# Mutating an antibody Fv against a Bacteroides leucine-rich repeat protein

A loop tyrosine, offering both a broad aromatic face and a hydroxyl, was the most distinctive residue of the site. The target was a leucine-rich repeat domain-containing protein from Bacteroides, possibly just one domain of it, and the binder was an antibody Fv. All structures and binding changes described here were computed, and none was measured at the bench.

Target sequence: METIVDKHGVEYDIKQKVLIKASPELREEYIIHQNTEIIHPFAFMDCKKIESIVLPDKLQYIGTGSFLGCSALKHIDIPDSVLQISSNTFSGCI

Starting Fv: VH: QVQLQESGPGLVAPSQSLSITCTVSGFSLTSYGVNWVRQPPGKGLEWLGMILTGGYTFYNSALKSRLSISKDNSKSQVFLKMNSLHTDDTARYYCARDFLGSFDYWGQGTTLTVSS VL: DIVLTQSPASLSASVGETVTITCRASGNIWKALAWYQQKQGKSPQLLVYYANSLLDGVPSRFSGSGSGTQYSLKINSLQPEDFGSYYCQHYEQLPWTFGGGTKLEIK

Co-folded model of the target and the binder:
């Protein structure tokens, strides 16, 4: 698996265009890499300090439980490109 | 070196309960989730459920009312409990490390026979 | 629940042949699909994740492909050690499910 981790601790698979996992220490606002098409299941699980996540215009799929336990997340705008949002995506928000 | 090992009772009577322990080494349960899978003799694989790093659990829809998964991070152990056993629950039970929703390391499995 | 249908249920092939095993999903699984090999009496072993990413150490004669609802595992130039059962598994939405399996026998 060929992955990179950005300066905020968020891991991506560039070949598959997947956001794989975010650091639980992620806070305030995070802007997802603009080429991302898939958010992996549980990717932002227990990111309890994140308040806003900016989803890219090419995003097509938000995996199951992606924002599970994001208790500080207030709002998230789903771009028109998203074709499917899996179950339990927002369980434990707010 | 990543390893998982299941231990269970082997033989259990119908209507009783199953408890299987998965002991892991070479990785931390705070870093990886664990899945449970069973395989009846001569048959395919069936996903039973999982426990994630944060302790969230999810279960097979058909078995949900009878299953409970828990863990002890400090002991590197994951526990599978199943109530109200039937002869159809006879199978080899595996624990496996979660890898992006797939399962990259598996235990050897432990056989459960449910018989009178 | 997403149902995965594998075909064929069994096949026989000779060493050196190329075979393809298919996995059809009852709904779009967005390439969230893994393939496993299980030799008789052994635990399953992961071959492919995200439909076409080979796990490190898996021989390059294995390849995965597909998107949407249709996925395949191809084995080029079969070797004697390739016989056994093959399973697909998805992780798009809960619950995770496996296909019914394909038994590959070497002639």
């Amino acid at each position: 698996m060929e992955t990179i981790v950005d300066k905020h601790g968020v891991e991506y698979d560039i070949k598959q265009k997947v956001l794989i996992k975010a650091s639980p220490e992620l806070r305030e606002e995070y802007i997802i890499h603009q080429n991302t098409e898939i958010i992996h299941p549980f990717a932002f699980m227990d990111c309890k300090k994140i308040e806003s996540i900016v989803l890219p215009d090419k995003l097509q799929y938000i995996g199951t439980g992606s924002f599970l336990g994001c208790s500080a997340l207030k709002h998230i705008d789903i771009p028109d490109s998203v074709l499917q949002i899996s179950s339990n995506t927002f369980s434990g928000c707010i | 070196q990543v390893q998982l090992q299941e231990s269970g009772p082997g033989l259990v009577a119908p209507s009783q309960s199953l408890s299987i322990t998965c002991t892991v080494s070479g990785f931390s349960l705070t870093s990886y989730g664990v899945n449970w899978v069973r395989q009846p003799p001569g048959k395919g694989l069936e996903w039973l459920g999982m426990i994630l790093t944060g302790g969230y659990t999810f279960y097979n829809s058909a078995l949900k009312s009878r299953l409970s998964i828990s863990k002890d991070n400090s002991k590197s152990q994951v526990f599978l409990k199943m109530n109200s056993l039937h002869t159809d629950d006879t199978a080899r039970y595996y624990c496996a490390r979660d890898f992006l929703g797939s399962f990259d390391y598996w235990g050897q499995g432990t056989t459960l026979t449910v018989s009178s | 629940d997403i149902v995965l249908t594998q075909s064929p249920a069994s096949l026989s092939a000779s060493v050196g042949e190329t075979v393809t095993i298919t996995c059809r999903a009852s709904g779009n699984i967005w390439k969230a699909l893994a393939w496993y090999q299980q030799k008789q009496g052994k635990s399953p072993q992961l071959l492919v994740y995200y439909a076409n990413s080979l796990l490190d150490g898996v021989p390059s004669r294995f390849s995965g492909s597909g998107s949407g609802t249709q996925y395949s595992l191809k084995i080029n130039s079969l070797q004697p050690e390739d016989f056994g059962s093959y399973y697909c598994q998805h992780y798009e939405q809960l619950p995770w499910t496996f296909g019914g399996g394909t038994k590959l026998e070497i002639k």

Numbering runs sequentially along each chain. Binder residues are labelled VH or VL, and all others belong to the target. Each design was made from, and compared with, the best one so far, called the template. The starting Fv could not be placed reliably on the target.

## 1. VH Tyr56Leu and VL Tyr91Arg

Together, VH Tyr56Leu in CDR-H2 and VL Tyr91Arg in CDR-L3 appeared detrimental to predicted binding. Two aromatic rings gave way to an aliphatic side chain and a positive charge. With neither Fv reliably positioned, contacts could not explain the loss, and the starting design remained the template.

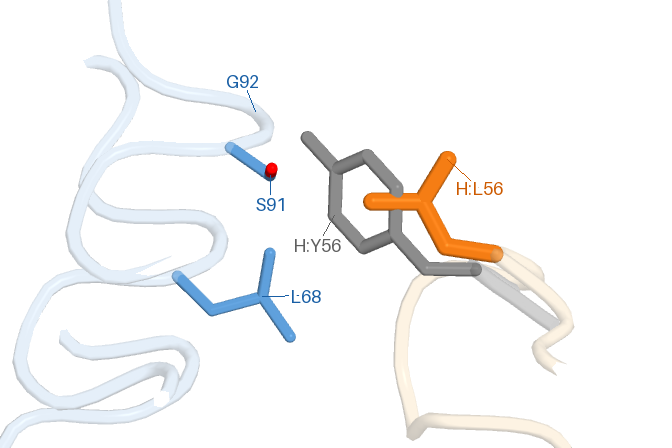
VH Tyr56Leu near target Leu68, Ser91 and Gly92, with the earlier binder overlaid on the new pose and the old side chain in gray, the new in orange and target residues in blue. These views use one predicted model apiece and draw its polar contacts as dashes; some don't hold up in repeat predictions, and the text doesn't count them.

## 2. VH Ser102Thr

Carrying VH Ser102Thr, the binder formed a weaker predicted interaction than the template. The mutation added a methyl branch in CDR-H3, but the binding mode was uncertain before and after, leaving the cause unknown. Serine was kept.

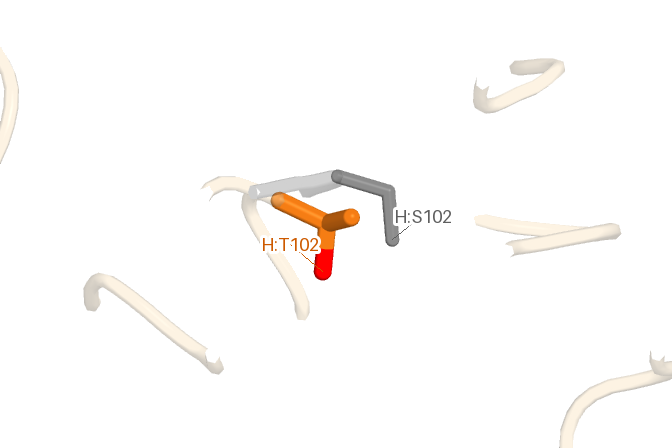
VH Ser102Thr, with no target residue close enough to be drawn.

## 3. VL Gln93Asn

With VL Gln93Asn, the binder was predicted to hold the target more firmly. A defined pose emerged, in which the CDR-L3 asparagine hydrogen-bonded to both the backbone and side chain of target Ser87. The shorter amide may have suited that polar loop in this setting. This design became the template.

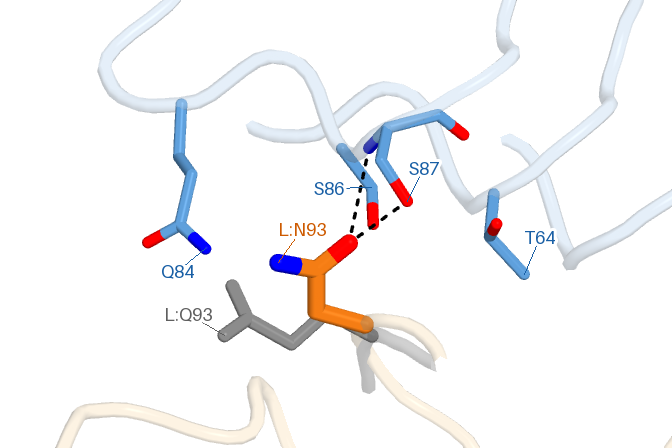
VL Gln93Asn beside target Thr64, Gln84, Ser86 and Ser87.

## 4. VH Thr53Leu

VH Thr53Leu appeared unfavorable for computed binding and was dropped. The CDR-H2 threonine had only grazed target Met45. A larger hydrophobic residue might seem a natural partner for methionine, but with leucine the whole pose became uncertain. So light an original contact did little to explain this.

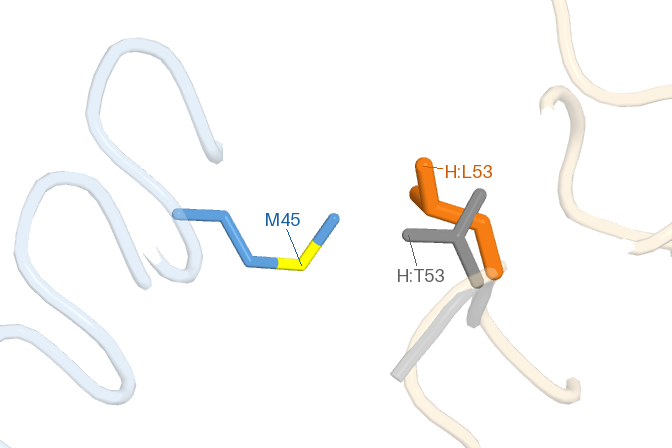
VH Thr53Leu near target Met45.

## 5. VH Tyr56Lys

Carrying VH Tyr56Lys, the binder formed a far weaker modelled interaction than the template and lost its defined pose. The tyrosine had hydrogen-bonded to target Asp46 while resting against Asp46 and Leu68. Lysine could in principle pair with the aspartate, but it probably could not replace a rigid ring that supplied both packing and a well-placed hydroxyl. Tyrosine stayed.

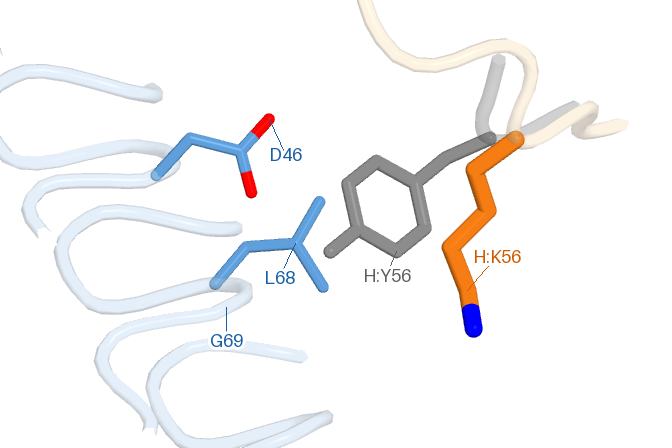
VH Tyr56Lys near target Asp46, Leu68 and Gly69, with the variant overlaid on the earlier design's pose.

## 6. VH Ser102Thr

With VH Ser102Thr, now on the VL Asn93 template, the binder was again predicted to hold the target less firmly. The serine had no consistent partner on the target, yet threonine left the pose uncertain. An indirect effect on the shape of CDR-H3 was possible, though the contacts could not show it. The mutation was discarded.

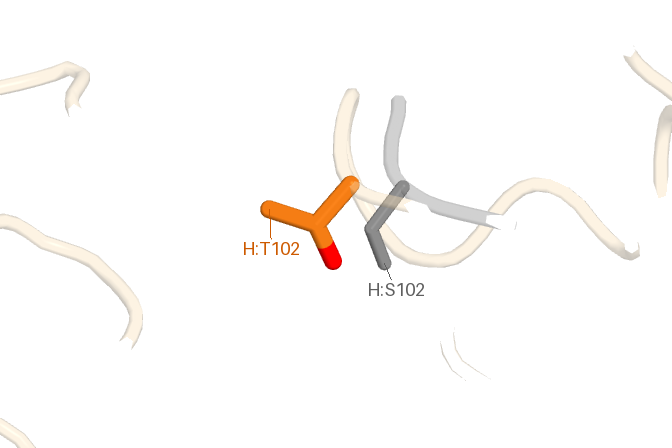
VH Ser102Thr, with no target residue within drawing range.

## 7. VL Ala32Phe

VL Ala32Phe appeared highly beneficial to predicted binding. The CDR-L1 alanine had made no lasting contact, whereas phenylalanine nestled against target Ile38, His40, Pro41 and Tyr61. These residues offered aliphatic and ring surfaces well suited to an aromatic partner, and the new side chain probably filled space that a methyl group had left empty. This design became the template.

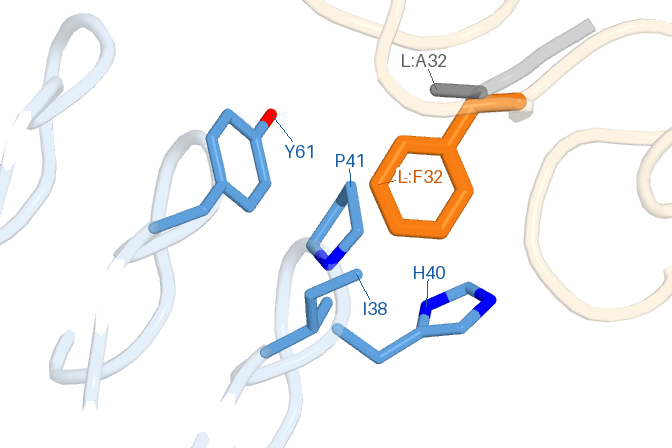
VL Ala32Phe among target Ile38, His40, Pro41 and Tyr61.

## 8. VL Glu92Tyr and VL Asn93Gln

Carrying VL Glu92Tyr and VL Asn93Gln, the binder formed a much weaker predicted interaction than the template, which was retained. In CDR-L3, the glutamate had lain against target Tyr61 and hydrogen-bonded to Tyr61, Gln84 and Ser86. Tyrosine still reached these residues, bonding to Tyr61 and Ser86 through its backbone. VL Gln93 lost the bonds to Ser87 and only brushed Ser86.

Nearby, VL Trp96 gained contact with Thr64, but VL Trp30 lost its packing and hydrogen bond with Gln84. The bulky tyrosine may have competed for Gln84, although the two mutations could not be separated.

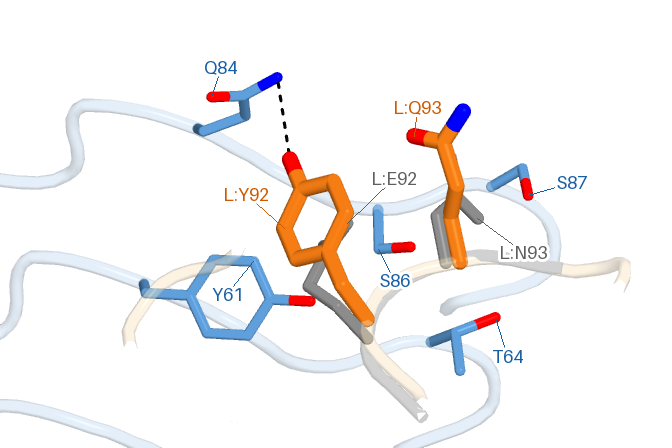
VL Glu92Tyr and VL Asn93Gln beside target Tyr61, Thr64, Gln84, Ser86 and Ser87.

## 9. VL Tyr50Val

With VL Tyr50Val, the binder was expected to hold the target less firmly. The CDR-L2 tyrosine had covered target Met1, Gln16 and Val18, while valine made no persistent contact and was presumably too short. A new bond from the VL Glu92 backbone to Tyr61 did not make up the difference, and tyrosine was kept.

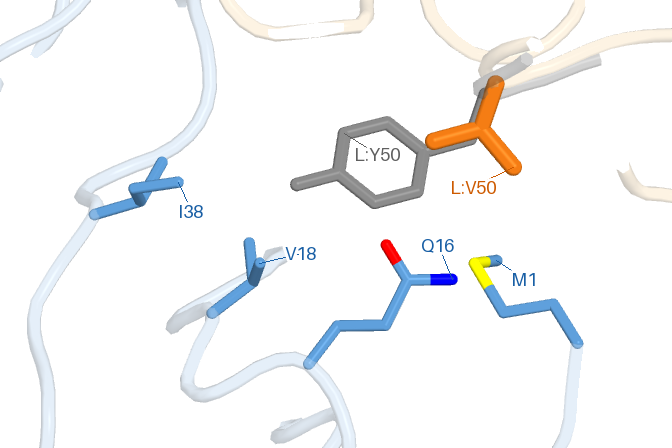
VL Tyr50Val near target Met1, Gln16, Val18 and Ile38.

## 10. VL Leu94Tyr

VL Leu94Tyr appeared detrimental to modelled binding and was set aside. The CDR-L3 leucine had skimmed target Phe42, Thr64, Ser87 and Asn88. Tyrosine pressed against Ser87 and Asn88 and hydrogen-bonded to the latter. Its neighbors also gained contacts, VL Glu92 with Tyr61, and VL Asn93 and VL Trp96 with Thr64.

However, VH Phe58 came away from Leu68, and VL Asn93 lost its bond to the Ser87 backbone. Accommodating the ring may have disturbed contacts worth more than those it added.

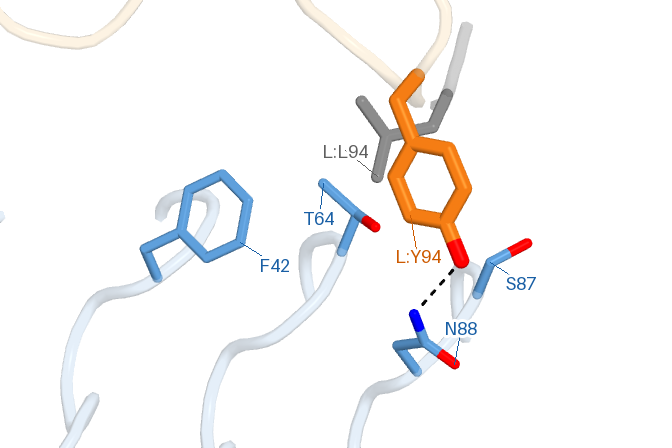
VL Leu94Tyr beside target Phe42, Thr64, Ser87 and Asn88.

## 11. VL Tyr49Glu and VL Leu94Phe

Carrying VL Tyr49Glu and VL Leu94Phe, the binder formed a weaker computed interaction than the template, so neither was kept. At framework position VL 49, ring contact with target Met1 was exchanged for a hydrogen bond to its backbone. VL Phe94 settled against Phe42, but VH Met50 lost contact with that residue.

As in design 10, VH Phe58 left Leu68 and VL Asn93 released the Ser87 backbone. The repetition suggested that a ring at VL 94 crowded this region, though the glutamate may also have contributed.

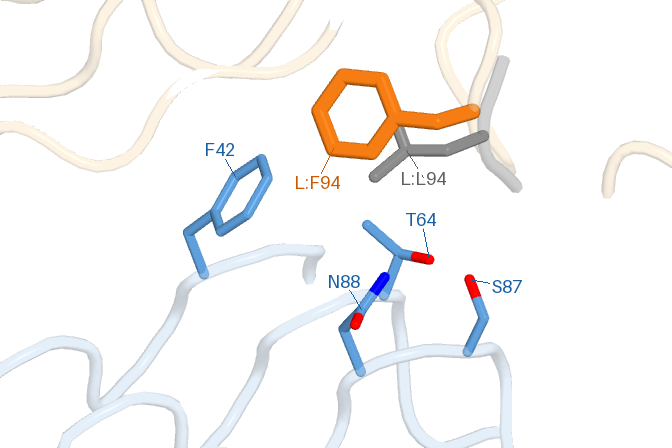
VL Leu94Phe beside target Phe42, Thr64, Ser87 and Asn88.

## 12. VL Phe32Pro

With VL Phe32Pro, the binder was predicted to hold the target far less firmly, and its placement became unreliable. The mutation removed the ring that had met target Ile38, His40, Pro41 and Tyr61. Proline may also have strained CDR-L1, but since alanine had fared much worse than phenylalanine too, lost packing was the simplest explanation. Phenylalanine stayed.

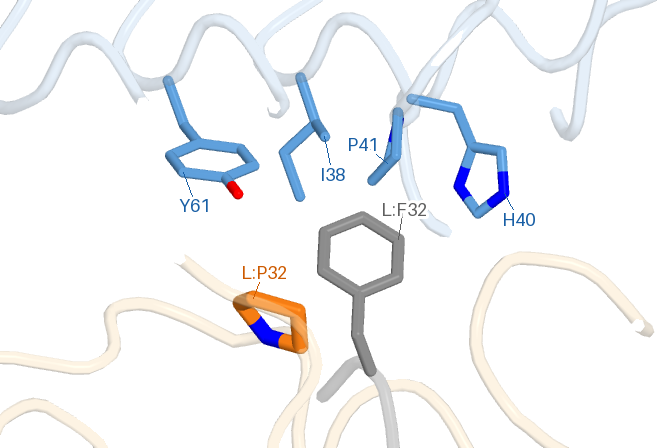
VL Phe32Pro near target Ile38, His40, Pro41 and Tyr61.

## 13. VL Trp30Phe and VL Leu55Ala

The pair VL Trp30Phe and VL Leu55Ala appeared unfavorable for predicted binding and was dropped. The CDR-L1 tryptophan had spanned target Gln60, Tyr61, Leu83 and Gln84, hydrogen-bonding to Gln84. Phenylalanine, smaller and lacking the indole NH, kept only the packing with Tyr61 and Gln84. VL 55 in CDR-L2 did not engage the target in either form, so the lost indole was the likelier cause, though it was not tested alone.

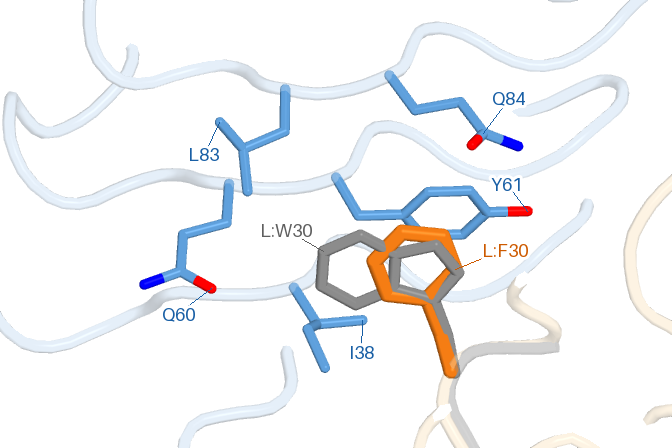
VL Trp30Phe near target Ile38, Gln60, Tyr61, Leu83 and Gln84.

## 14. VL Glu92Gly

Carrying VL Glu92Gly, the binder formed a predicted interaction that roughly matched the template's. The glutamate's side-chain contacts with target Tyr61, Gln84 and Ser86 vanished, but glycine bonded to Tyr61 and Ser86 through its backbone, and VL Trp96 gained contact with Thr64. These apparently compensated, suggesting that a well-connected side chain could still be dispensable. With no clear gain, the template kept glutamate.

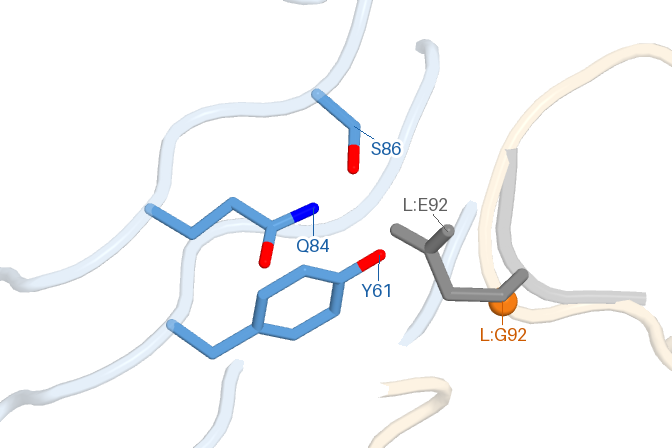
VL Glu92Gly beside target Tyr61, Gln84 and Ser86.

## 15. VH Leu52Ser and VL Asn93Gln

With VH Leu52Ser and VL Asn93Gln, the binder was predicted to hold the target more firmly, and this design became the template. In CDR-H2, serine kept the leucine's contact with target Met45 but gave up Phe42, as did VH Met50. VL Gln93 exchanged the asparagine's bonds to Ser87 for glancing contact with Thr64, Ser86 and Ser87.

The gains lay elsewhere: the VL Glu92 backbone bonded to Tyr61 and Ser86, and VL Leu94 settled onto Thr64. A smaller VH 52 may have let CDR-L3 seat more closely, but neither mutation could be credited alone. Restoring the original glutamine suggested that the advantage of asparagine in design 3 depended on its surroundings.

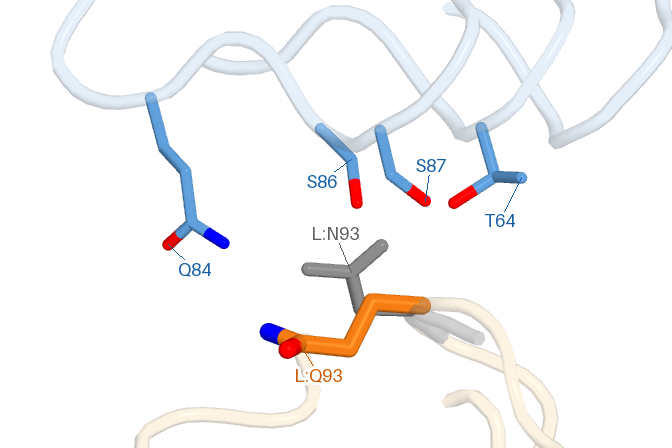
VL Asn93Gln beside target Thr64, Gln84, Ser86 and Ser87.

## 16. VL Glu92Asn and VL Gln93Arg

VL Glu92Asn with VL Gln93Arg appeared detrimental to computed binding, and the template stood. Through its backbone and side chain, the glutamate had bonded to target Tyr61, Thr64, Gln84 and Ser86. Asparagine bonded only to Tyr61, arginine merely grazed Thr64 and Ser86, and VL Leu94 slipped off Thr64. Since glycine had been tolerated at VL 92, disturbed seating of the loop seemed a better explanation than the missing carboxylate. Either mutation could have caused it.

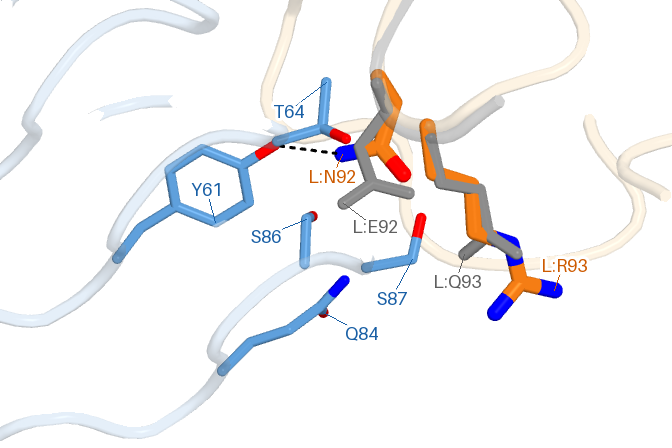
VL Glu92Asn and VL Gln93Arg beside target Tyr61, Thr64, Gln84, Ser86 and Ser87.

## 17. VH Ser52Thr

Carrying VH Ser52Thr, the binder formed a modelled interaction about as strong as the template's. Both small hydroxyl-bearing residues rested against target Met45, and the extra methyl apparently neither clashed nor added anything useful. Serine was retained.

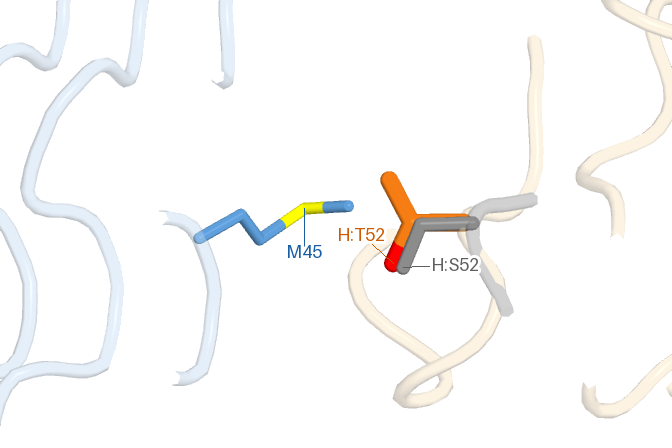
VH Ser52Thr beside target Met45.

## 18. VH Phe58Leu and VL Gln93Leu

With VH Phe58Leu and VL Gln93Leu, the binder was expected to hold the target much less firmly, and both were discarded. The CDR-H2 phenylalanine had bridged target Phe42 and Leu68, whereas leucine reached only Phe42. VL Leu93 skimmed the same polar residues as glutamine, but had no side-chain group able to hydrogen-bond.

VH Met50 regained Phe42, and bonds to Asp46 shifted from VH Tyr56 to VH Thr53 and the VH Gly54 backbone. Farther away, VL Trp30 lost Leu83 and VL Tyr50 lost Val18. Such scattered changes suggested that the whole Fv had shifted, though neither mutation was isolated as the cause.

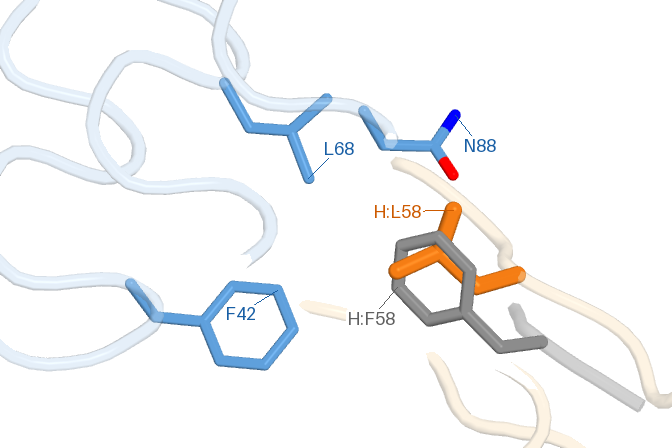
VH Phe58Leu near target Phe42, Leu68 and Asn88.

## The best design

Design 15 was the best overall, with a confidently modelled interface and far stronger predicted binding than the start. It differed from the starting Fv only by VH Leu52Ser and VL Ala32Phe, since VL 93 had returned to glutamine.

Final Fv: VH: QVQLQESGPGLVAPSQSLSITCTVSGFSLTSYGVNWVRQPPGKGLEWLGMISTGGYTFYNSALKSRLSISKDNSKSQVFLKMNSLHTDDTARYYCARDFLGSFDYWGQGTTLTVSS VL: DIVLTQSPASLSASVGETVTITCRASGNIWKFLAWYQQKQGKSPQLLVYYANSLLDGVPSRFSGSGSGTQYSLKINSLQPEDFGSYYCQHYEQLPWTFGGGTKLEIK

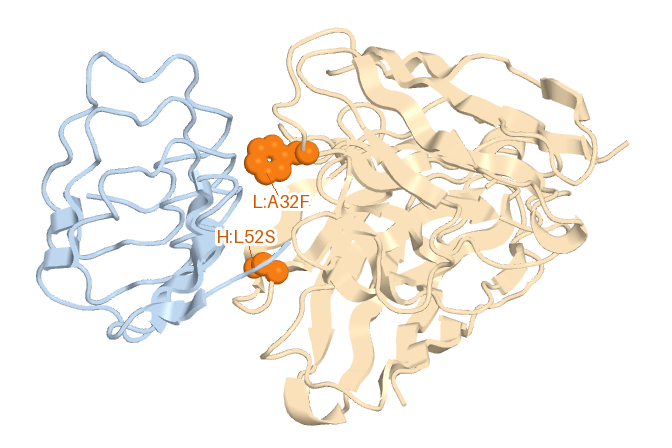
The final complex, with the target in pale blue, the binder in pale orange and the side chains that differ from the start as orange spheres.

## What this target wanted from a binder

The predictions favored large aromatic side chains spread across the site. The clearest was phenylalanine at VL 32, against target Ile38, His40, Pro41 and Tyr61. Tyrosine at VH 56 served Met45, Asp46 and Leu68, and tyrosine at VL 50 covered Met1, Gln16 and Val18. Evidence from paired mutations also supported VL Trp30 at Tyr61 and Gln84, VH Phe58 across Phe42 and Leu68, and VL Tyr49 on Met1. VH Leu100, VL Lys31, VL Ser53 and VL Trp96 completed the interface but were never varied.

In CDR-L3, the predictions favored a close approach to target Tyr61, Thr64, Ser86 and Ser87, with backbone hydrogen bonds. Glutamate or glycine suited VL 92, an amide suited VL 93, with the better length depending on context, and leucine suited VL 94. Serine or threonine served equally at VH 52 beside Met45.

The predictions argued against shrinking the interface aromatics, trading the VH 56 ring for a positive charge, placing rings at VL 94 and perhaps VL 92, and introducing VH Leu53 or VH Thr102. Added bulk was favored where it appeared to fill empty space, and disfavored where it displaced existing contacts.